Designing a nanobody against a phage protein from Absicoccus

Target, the Absicoccus phage protein: MNTMQLEINGKEYTFKASIAFMRDLNKKVKEKANDRDVDVGMIYSLAGVIDRDIEALIDVLYAMNINFTPRIKKETLESYIEDCEDIDGLFDEVTDFLSKANVSKAKMKQLMDAIKKNQKGTK

Starting nanobody, numbered sequentially like the target: QVQLVESGGGLVQAGGSLRLSCVVSGSSFIPLQQGWYRQAPGKQRELVAAIFRGGSTDYVDSVKGRFTISKDNAKKTVYLQMNSLKPEDTADYFCNLLRYLDGIRVVWGQGTQVTVSS

A model of the two together, with the target as the first chain:
């Protein structure tokens, strides 16, 4: 699973969980830990996709298209998501893709395991 | 060091209301997830309500329509508004959060007791 495709307004767009995708998400959000910046943008966006956060879905898809032609406009992606007939299916497809991609699969597993454990209220 | 302090528990008559607060200290981080949990004597701790970084919420069925979780990121505080309280809501209430650092970490508060009399 190197890429995924979506047809949006009659055009096919290509998406990849690439190094460029990771870097793009991580430049947006940083946190401080022990006087060092920690890149948290990717992990936060991945957590958002798992949680069905629309803004996270937009950010992830937009970043995954970053080095592909055609390049989707952010406004076009937002409209597509607003009008999507099966938004849960789209979240499932993106979640499955991120769970298998080399750049993101370890983080996806860590997040899913932690969220599941926390929802059961165990220490 | 991140610490969580719950407050607002107490004794209340059935049908009454309480508002719990959970203040996060020692960090400027916005958590991945924050939640309220409860544990009645002799029972396992259970999720009551969760609020995610993006603002979405989830509730256990027994409190839907009666309890509301909310947060104020500027005050680093998570709230649980508990309305129409019932004796079965009697428990120790705990808040927690998930944060990312060099891994995903869970931090728990010490709890606040809620007792609902009939």
């Amino acid at each position: 699973m190197n890429t995924m495709q979506l047809e949006i307004n009659g055009k096919e767009y290509t998406f990849k969980a690439s190094i460029a995708f990771m870097r793009d998400l991580n430049k947006k959000v940083k946190e401080k830990a022990n006087d060092r910046d920690v890149d948290v943008g990717m992990i936060y966006s991945l957590a958002g996709v798992i949680d069905r956060d629309i803004e996270a879905l937009i950010d992830v898809l937009y970043a995954m298209n970053i080095n592909f032609t055609p390049r989707i406009k952010k406004e076009t992606l937002e409209s597509y998501i607003e009008d999507c007939e099966d938004i849960d299916g789209l979240f499932d497809e993106v979640t499955d893709f991120l769970s298998k991609a080399n750049v993101s699969k370890a983080k996806m597993k860590q997040l899913m395991d932690a969220i599941k454990k926390n929802q059961k209220g165990t220490k | 060091q991140v610490q969580l302090v719950e407050s607002g528990g107490g004794l209340v008559q059935a049908g009454g209301s309480l508002r719990l607060s959970c203040v996060v200290s020692g960090s400027s981080f916005i958590p991945l997830q924050q939640g309220w949990y409860r544990q009645a004597p002799g029972k396992q701790r259970e999720l009551v309500a969760a609020i995610f970084r993006g603002g979405s919420t989830d509730y256990v069925d027994s409190v839907k329509g009666r309890f509301t979780i909310s947060k104020d990121n500027a005050k680093k505080t998570v709230y649980l508004q508990m309305n129409s309280l019932k004796p079965e809501d009697t428990a120790d209430y705990f808040c927690n959060l998930l944060r990312y650092l060099d891994g995903i970490r869970v931090v728990w508060g010490q709890g606040t007791q809620v007792t609902v009399s009939s």

All structures and binding effects described here were predicted by computation, and none should be taken as an experimental result.

The first variant put leucine in place of Tyr100 in the binder's CDR3, and computed binding went down. The tyrosine had rested against target Ile43 and hydrogen-bonded to Lys107, whereas the variant could not be placed reliably on the target. Leucine lacks both the ring and the hydroxyl, and either might have mattered.

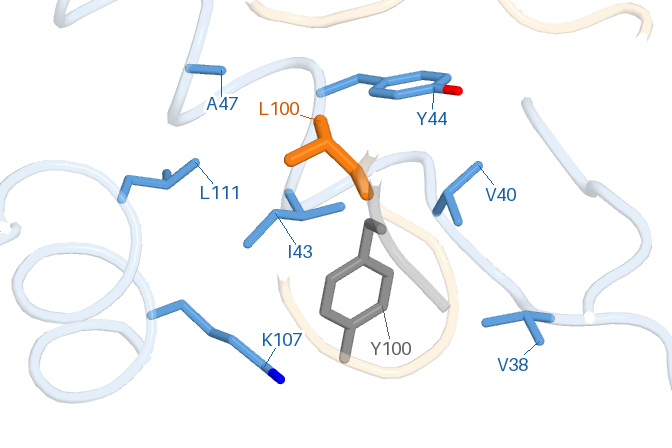
Leucine in place of Tyr100 near target Ile43 and Lys107, with the old side chain gray, the new one orange and target residues blue. In every panel, a dashed line is a polar contact in that particular model; the text follows the consensus of the predictions, so the two can differ.

Arginine in place of Leu32 in CDR1, with tyrosine for Phe52 and aspartate for Gly54 in CDR2, was predicted to diminish binding greatly. These binder residues had lain against target Tyr44, against Asp51 and loosely beside Asp53, respectively. No dependable binding arrangement emerged. A charge at a hydrophobic contact or a new acid near target acids could have been responsible.

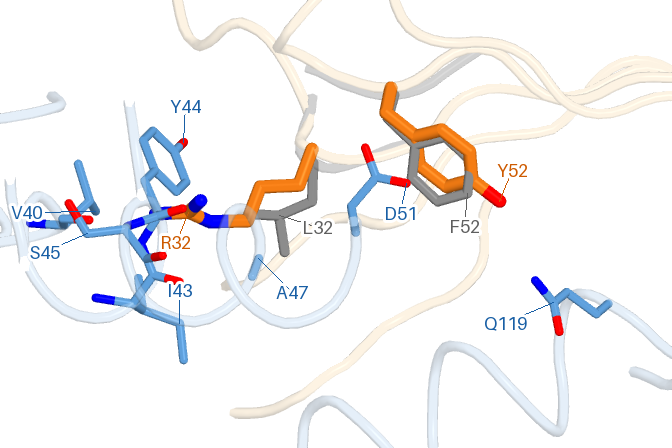
Arginine for Leu32 and tyrosine for Phe52, overlaid on the earlier pose near target Tyr44, Ala47 and Asp51.

Leucine in place of Ile30 in CDR1 left predicted binding about level, and the starting design remained the parent sequence. Both residues hydrogen-bonded to target Tyr44 through their backbone, an interaction that a swap between similar side chains can easily preserve.

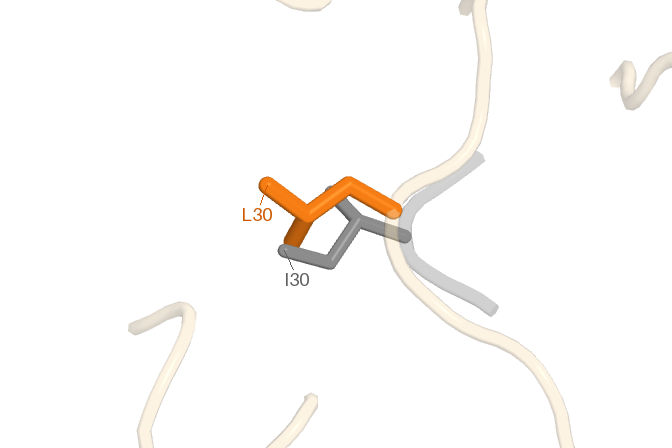
Leucine in place of Ile30, with no target residue near enough to be drawn.

With serine in place of Phe29 in CDR1, tyrosine for Phe52 and aspartate for Ser56 in CDR2, the nanobody was a much poorer predicted binder. Phe29 had only grazed target Glu31, while Phe52 had touched target Asp51 and Ser56 had hydrogen-bonded to it. The new complex was too uncertain to interpret. Repulsion between binder Asp56 and target Asp51 was plausible, although no change was isolated.

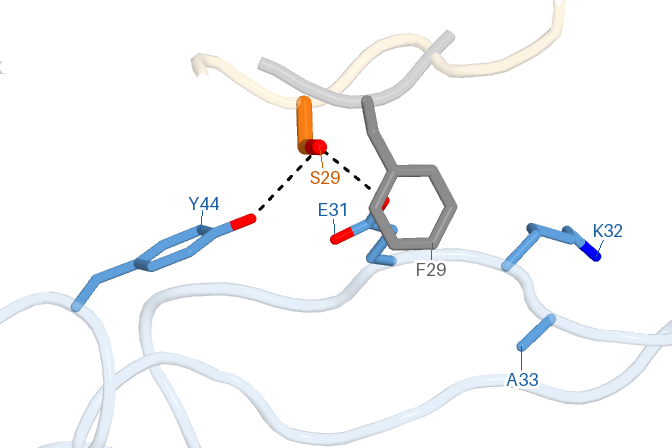
Serine in place of Phe29 near target Glu31, Lys32, Ala33 and Tyr44.

A CDR1 variant with leucine in place of Ile30, serine for Pro31 and threonine for Gln33 came out ahead in the prediction and became the parent sequence. Leu30 lay against target Glu31 and Tyr44, Ser31 brushed Tyr44 where proline had made no steady contact, and Thr33 kept the hydrogen bond to Asn118. Binder Ser28 gained a hydrogen bond to target Glu31, and binder Leu32 and Phe52 reached target Leu111 and Ile115, respectively. Since Leu30 alone had been neutral, the loop may have benefited from resettling as a whole.

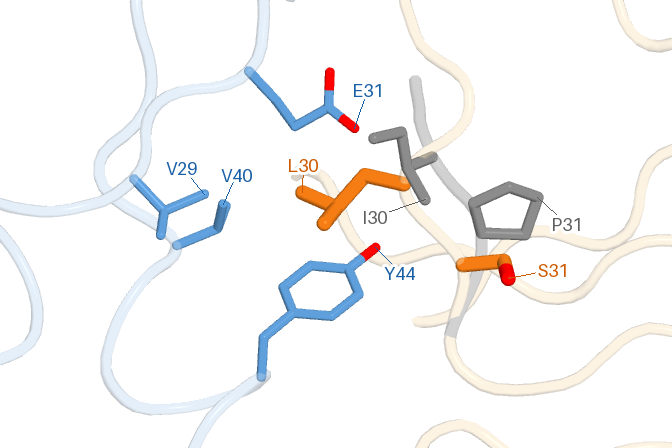
Leucine for Ile30 and serine for Pro31 near target Glu31 and Tyr44.

Isoleucine in place of Leu32 in CDR1 was predicted to boost binding and was carried forward. Leucine had contacted target Tyr44 and Leu111. Isoleucine kept these and added Ala47 and Ile115, while binder Trp108 met target Gly121. Branching closer to the backbone apparently suited this hydrophobic patch between helical segments.

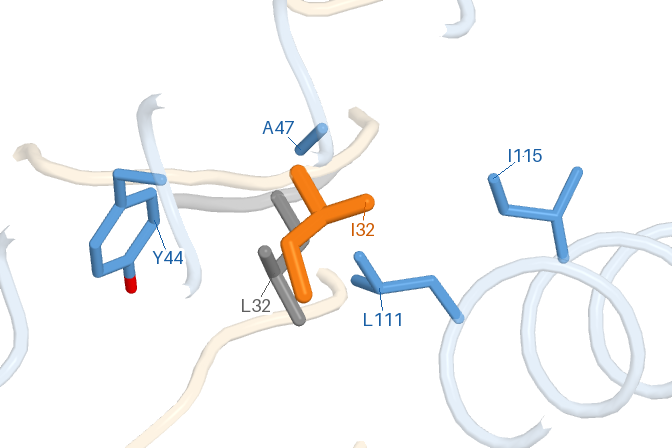
Isoleucine in place of Leu32 among target Tyr44, Ala47, Leu111 and Ile115.

Isoleucine in place of Leu30, proline for Ser31 and glycine for Phe52 together left computed binding essentially unchanged, so the parent sequence stayed. Ile30 and Pro31 only skimmed target Tyr44, and Gly52 gave up most of the ring's contact with target Asp51 and Ile115. Binder Ser28 and Thr33 lost their hydrogen bonds, but Phe29 settled along target Val29, Lys30 and Glu31. Gains and losses may have cancelled.

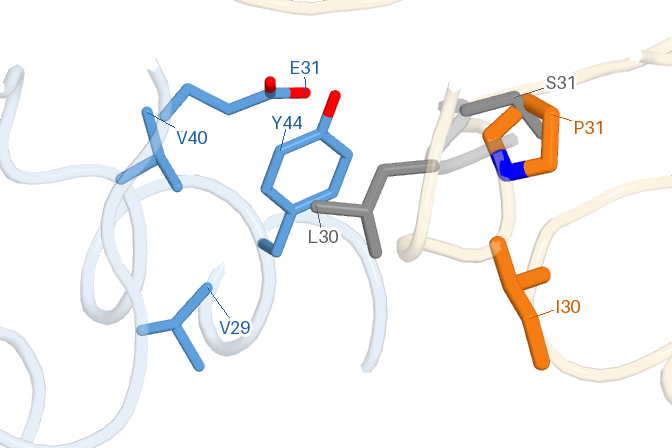
Isoleucine for Leu30 and proline for Ser31 near target Val29, Glu31 and Tyr44.

Computed binding went down sharply with asparagine in place of Arg99 in CDR3. Arginine had formed a salt bridge with target Glu31, and the variant had no trustworthy placement. Asparagine is both neutral and shorter, so this result could not distinguish lost charge from lost bulk or a disturbed loop.

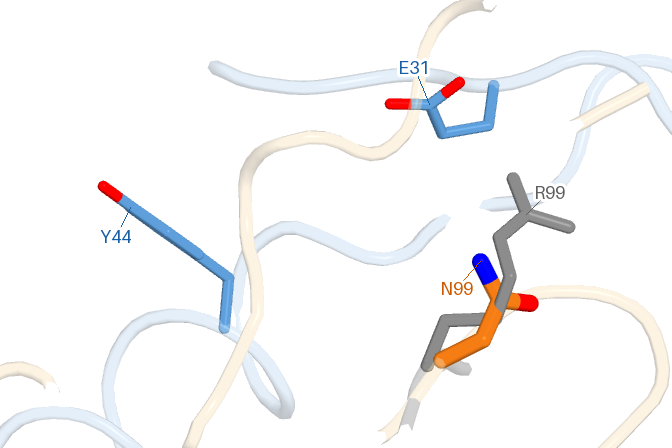
Asparagine in place of Arg99 near target Glu31 and Tyr44.

Isoleucine in place of Leu30, proline for Ser31 and glutamine for Thr33 gave a poorer predicted binder. Ile30 lost contact with target Glu31 and, like Pro31, only grazed Tyr44. Gln33 still hydrogen-bonded to target Asn118 but lacked threonine's contact with Ile115. Although binder Phe29 gained contacts, hydrogen bonds from binder Ser28, Arg53 and Gly55 disappeared, suggesting that these starting residues seated both CDR1 and CDR2 less well.

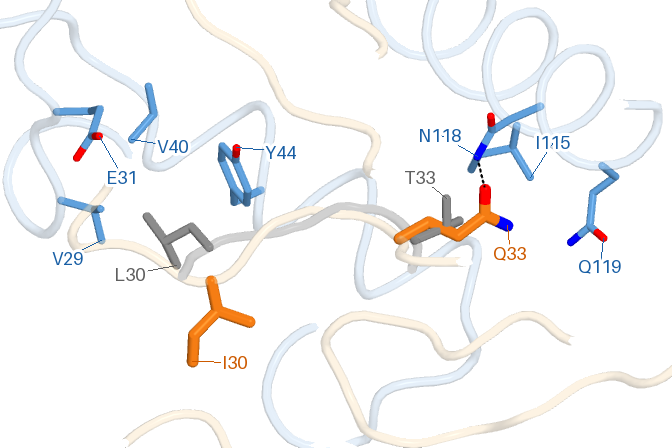
Glutamine for Thr33 and isoleucine for Leu30, with target Glu31, Tyr44, Ile115 and Asn118.

Glycine in place of Phe52, this time alone, came out ahead in the prediction and joined the parent sequence. The ring had touched target Asp51 and Ile115, whereas glycine merely brushed Asp51. Binder Thr33 lost its hydrogen bond to target Asn118, and binder Trp108 left target Gly121. However, binder Ala50 now met target Gln119, and binder Arg53 lay against target Ala47 and Gly48. Removing bulk probably let CDR2 sit closer, a benefit that the accompanying Ile30 and Pro31 had apparently offset earlier.

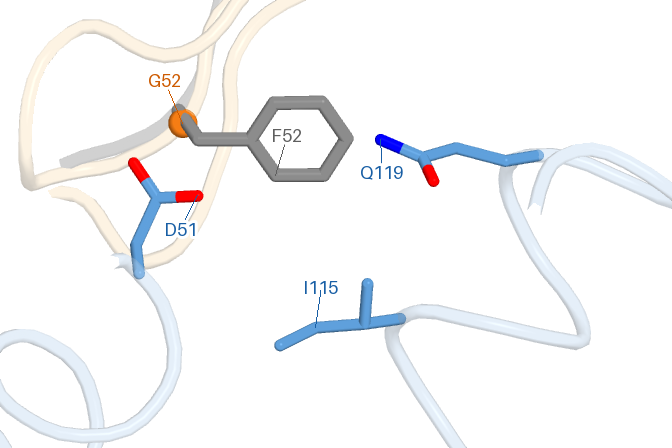
Glycine in place of Phe52 near target Asp51, Ile115 and Gln119.

Lysine in place of Arg53 in CDR2, together with isoleucine for Leu30, was predicted to diminish binding. Lysine kept the contacts with target Tyr44, Ala47, Gly48 and Asp51 and added a salt bridge to target Asp53, but it lost arginine's hydrogen bond to the Tyr44 backbone. Ile30 no longer reached target Glu31. Either loss may have outweighed the new charge pair.

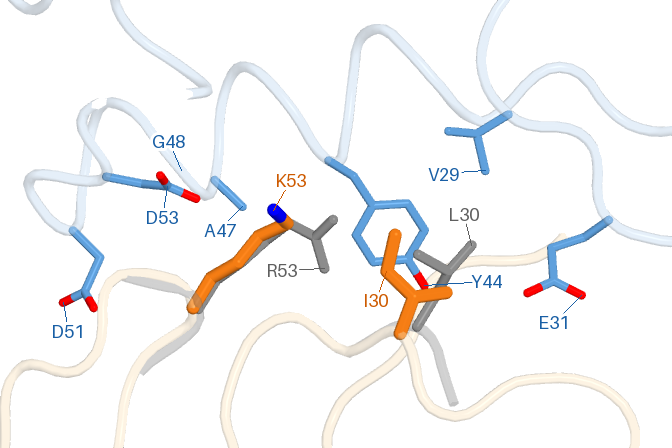
Lysine for Arg53 and isoleucine for Leu30, with target Glu31, Tyr44, Asp51 and Asp53.

A variant with leucine in place of Gly54 in CDR2, tyrosine for Leu98 and methionine for Tyr100 in CDR3 came out far behind in the prediction. The binder shifted on the target. Leu54 touched target Asp51 without glycine's backbone hydrogen bond, and Tyr98 exchanged target Ala114 for Lys117. Met100 kept target Ile43 and reached Gln110 and Leu111, but lost Tyr44 and Lys107. New contacts around target Asn118 and Lys120 evidently did not compensate for the disruption.

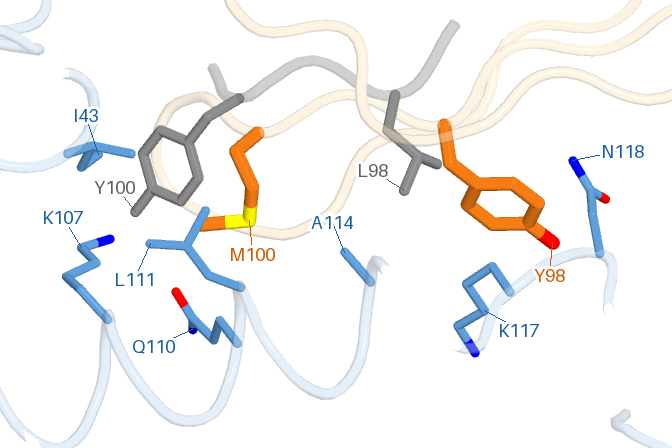
Methionine for Tyr100 and tyrosine for Leu98, with target Ile43, Lys107, Ala114 and Lys117.

With glycine in place of Tyr100, computed binding went down. The backbone hydrogen bond to target Tyr44 survived, but the ring's contacts with target Ile43 and Tyr44 and the hydrogen bond to Lys107 vanished. Binder Ile104 reached Ile43 instead. Taken with the leucine result, this suggested that the position needed more than a backbone or a simple aliphatic side chain.

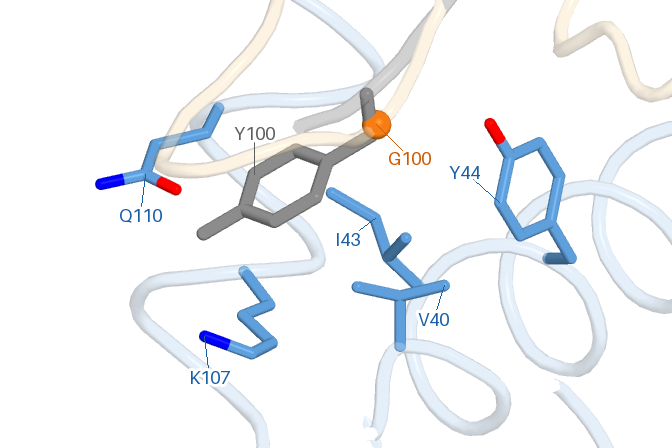
Glycine in place of Tyr100 near target Ile43, Tyr44 and Lys107.

Leucine in place of Asn96 and tyrosine in place of Arg99, both in CDR3, made a better predicted binder, which became the parent sequence. Leu96 gave up a hydrogen bond to target Asn118, as did binder Tyr37. Tyr99 traded the salt bridge with target Glu31 for a light touch on Tyr44, while binder Thr33 gained contact with target Gln119. These contacts did not explain the gain, and neither change was tested alone. The salt bridge was dispensable here, so asparagine at position 99 may have suffered from its size or its effect on the loop.

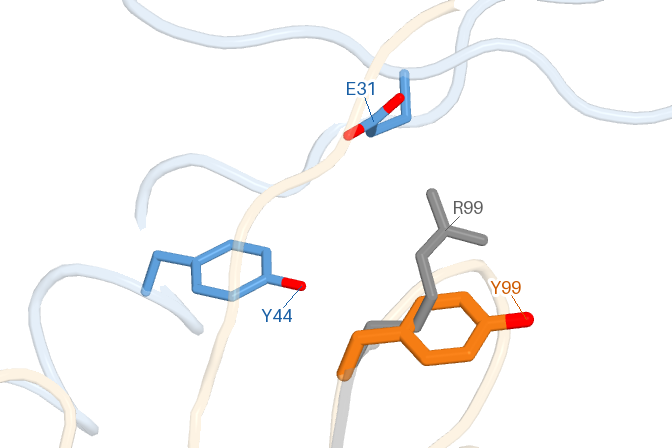
Tyrosine in place of Arg99 near target Glu31 and Tyr44.

Arginine in place of Gly54 with asparagine in place of Leu98 was predicted to diminish binding severely. Gly54 had hydrogen-bonded to target Asp51 through its backbone, and Leu98 had rested against target Ala114 and Ile115. No reliable complex was obtained. A long side chain may have crowded the CDR2 turn, or a polar amide may have suited the hydrophobic helix face poorly.

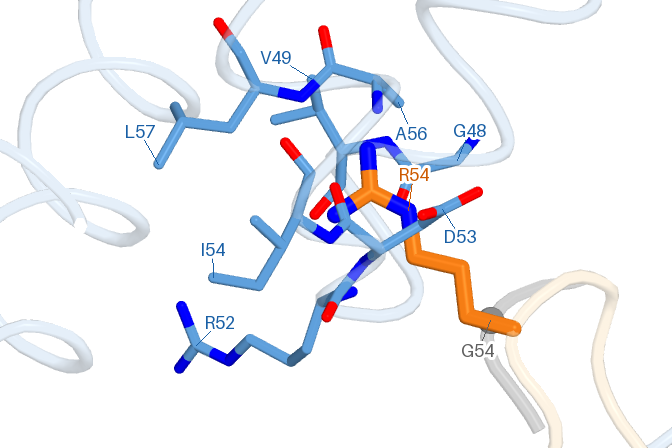
Arginine in place of Gly54, overlaid on the earlier pose near target Gly48, Arg52 and Asp53.

The best design overall carried Leu30, Ser31, Ile32, Thr33, Gly52, Leu96 and Tyr99. It was a far better predicted binder than the starting nanobody, and its interface was modelled with confidence.

Final sequence: QVQLVESGGGLVQAGGSLRLSCVVSGSSFLSITQGWYRQAPGKQRELVAAIGRGGSTDYVDSVKGRFTISKDNAKKTVYLQMNSLKPEDTADYFCLLLYYLDGIRVVWGQGTQVTVSS

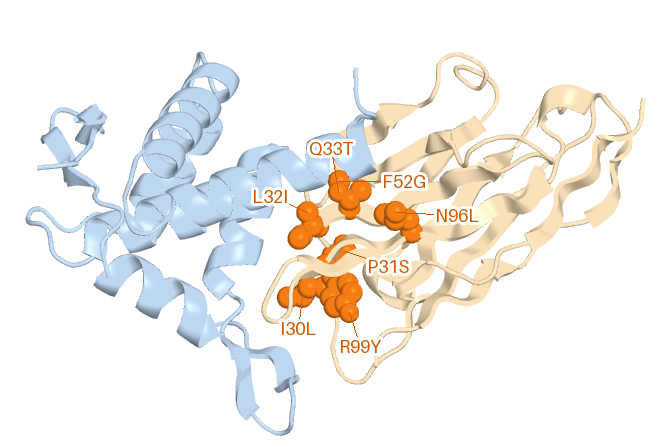
The final complex, with the target pale blue, the binder pale orange and side chains that differ from the start as orange spheres.

The predictions favored hydrophobic coverage of the target's helices. Binder Ile32 spanned target Tyr44, Ala47, Leu111 and Ile115, with binder Leu98 and Ile104 covering the surface around target Ala114. Position 100 did best as tyrosine, lying against target Val40, Ile43 and Tyr44. In CDR1, Leu30, Ser31 and Thr33 were favored as a group.

On the polar side, the predictions favored a compact CDR2. Glycine at binder position 52 seemed to make room for Arg53 along target Tyr44, Ala47 and Gly48, while the backbone from Arg53 to Ser56 hydrogen-bonded to target Asp51. Binder Thr33, Ser56 and Asp58 engaged target Gln119, Asp58 also paired with target Lys120, and binder Tyr37 held the backbone of target Asn118.

The predictions argued against replacing binder Tyr100, keeping a bulky ring at position 52, or putting asparagine at 99. Replacing Gly54 or Leu98, a charge at 32 and an acid at 56 also fared badly, though only in combinations. Overall, a close fit of shapes appeared to matter more for computed binding than any particular salt bridge.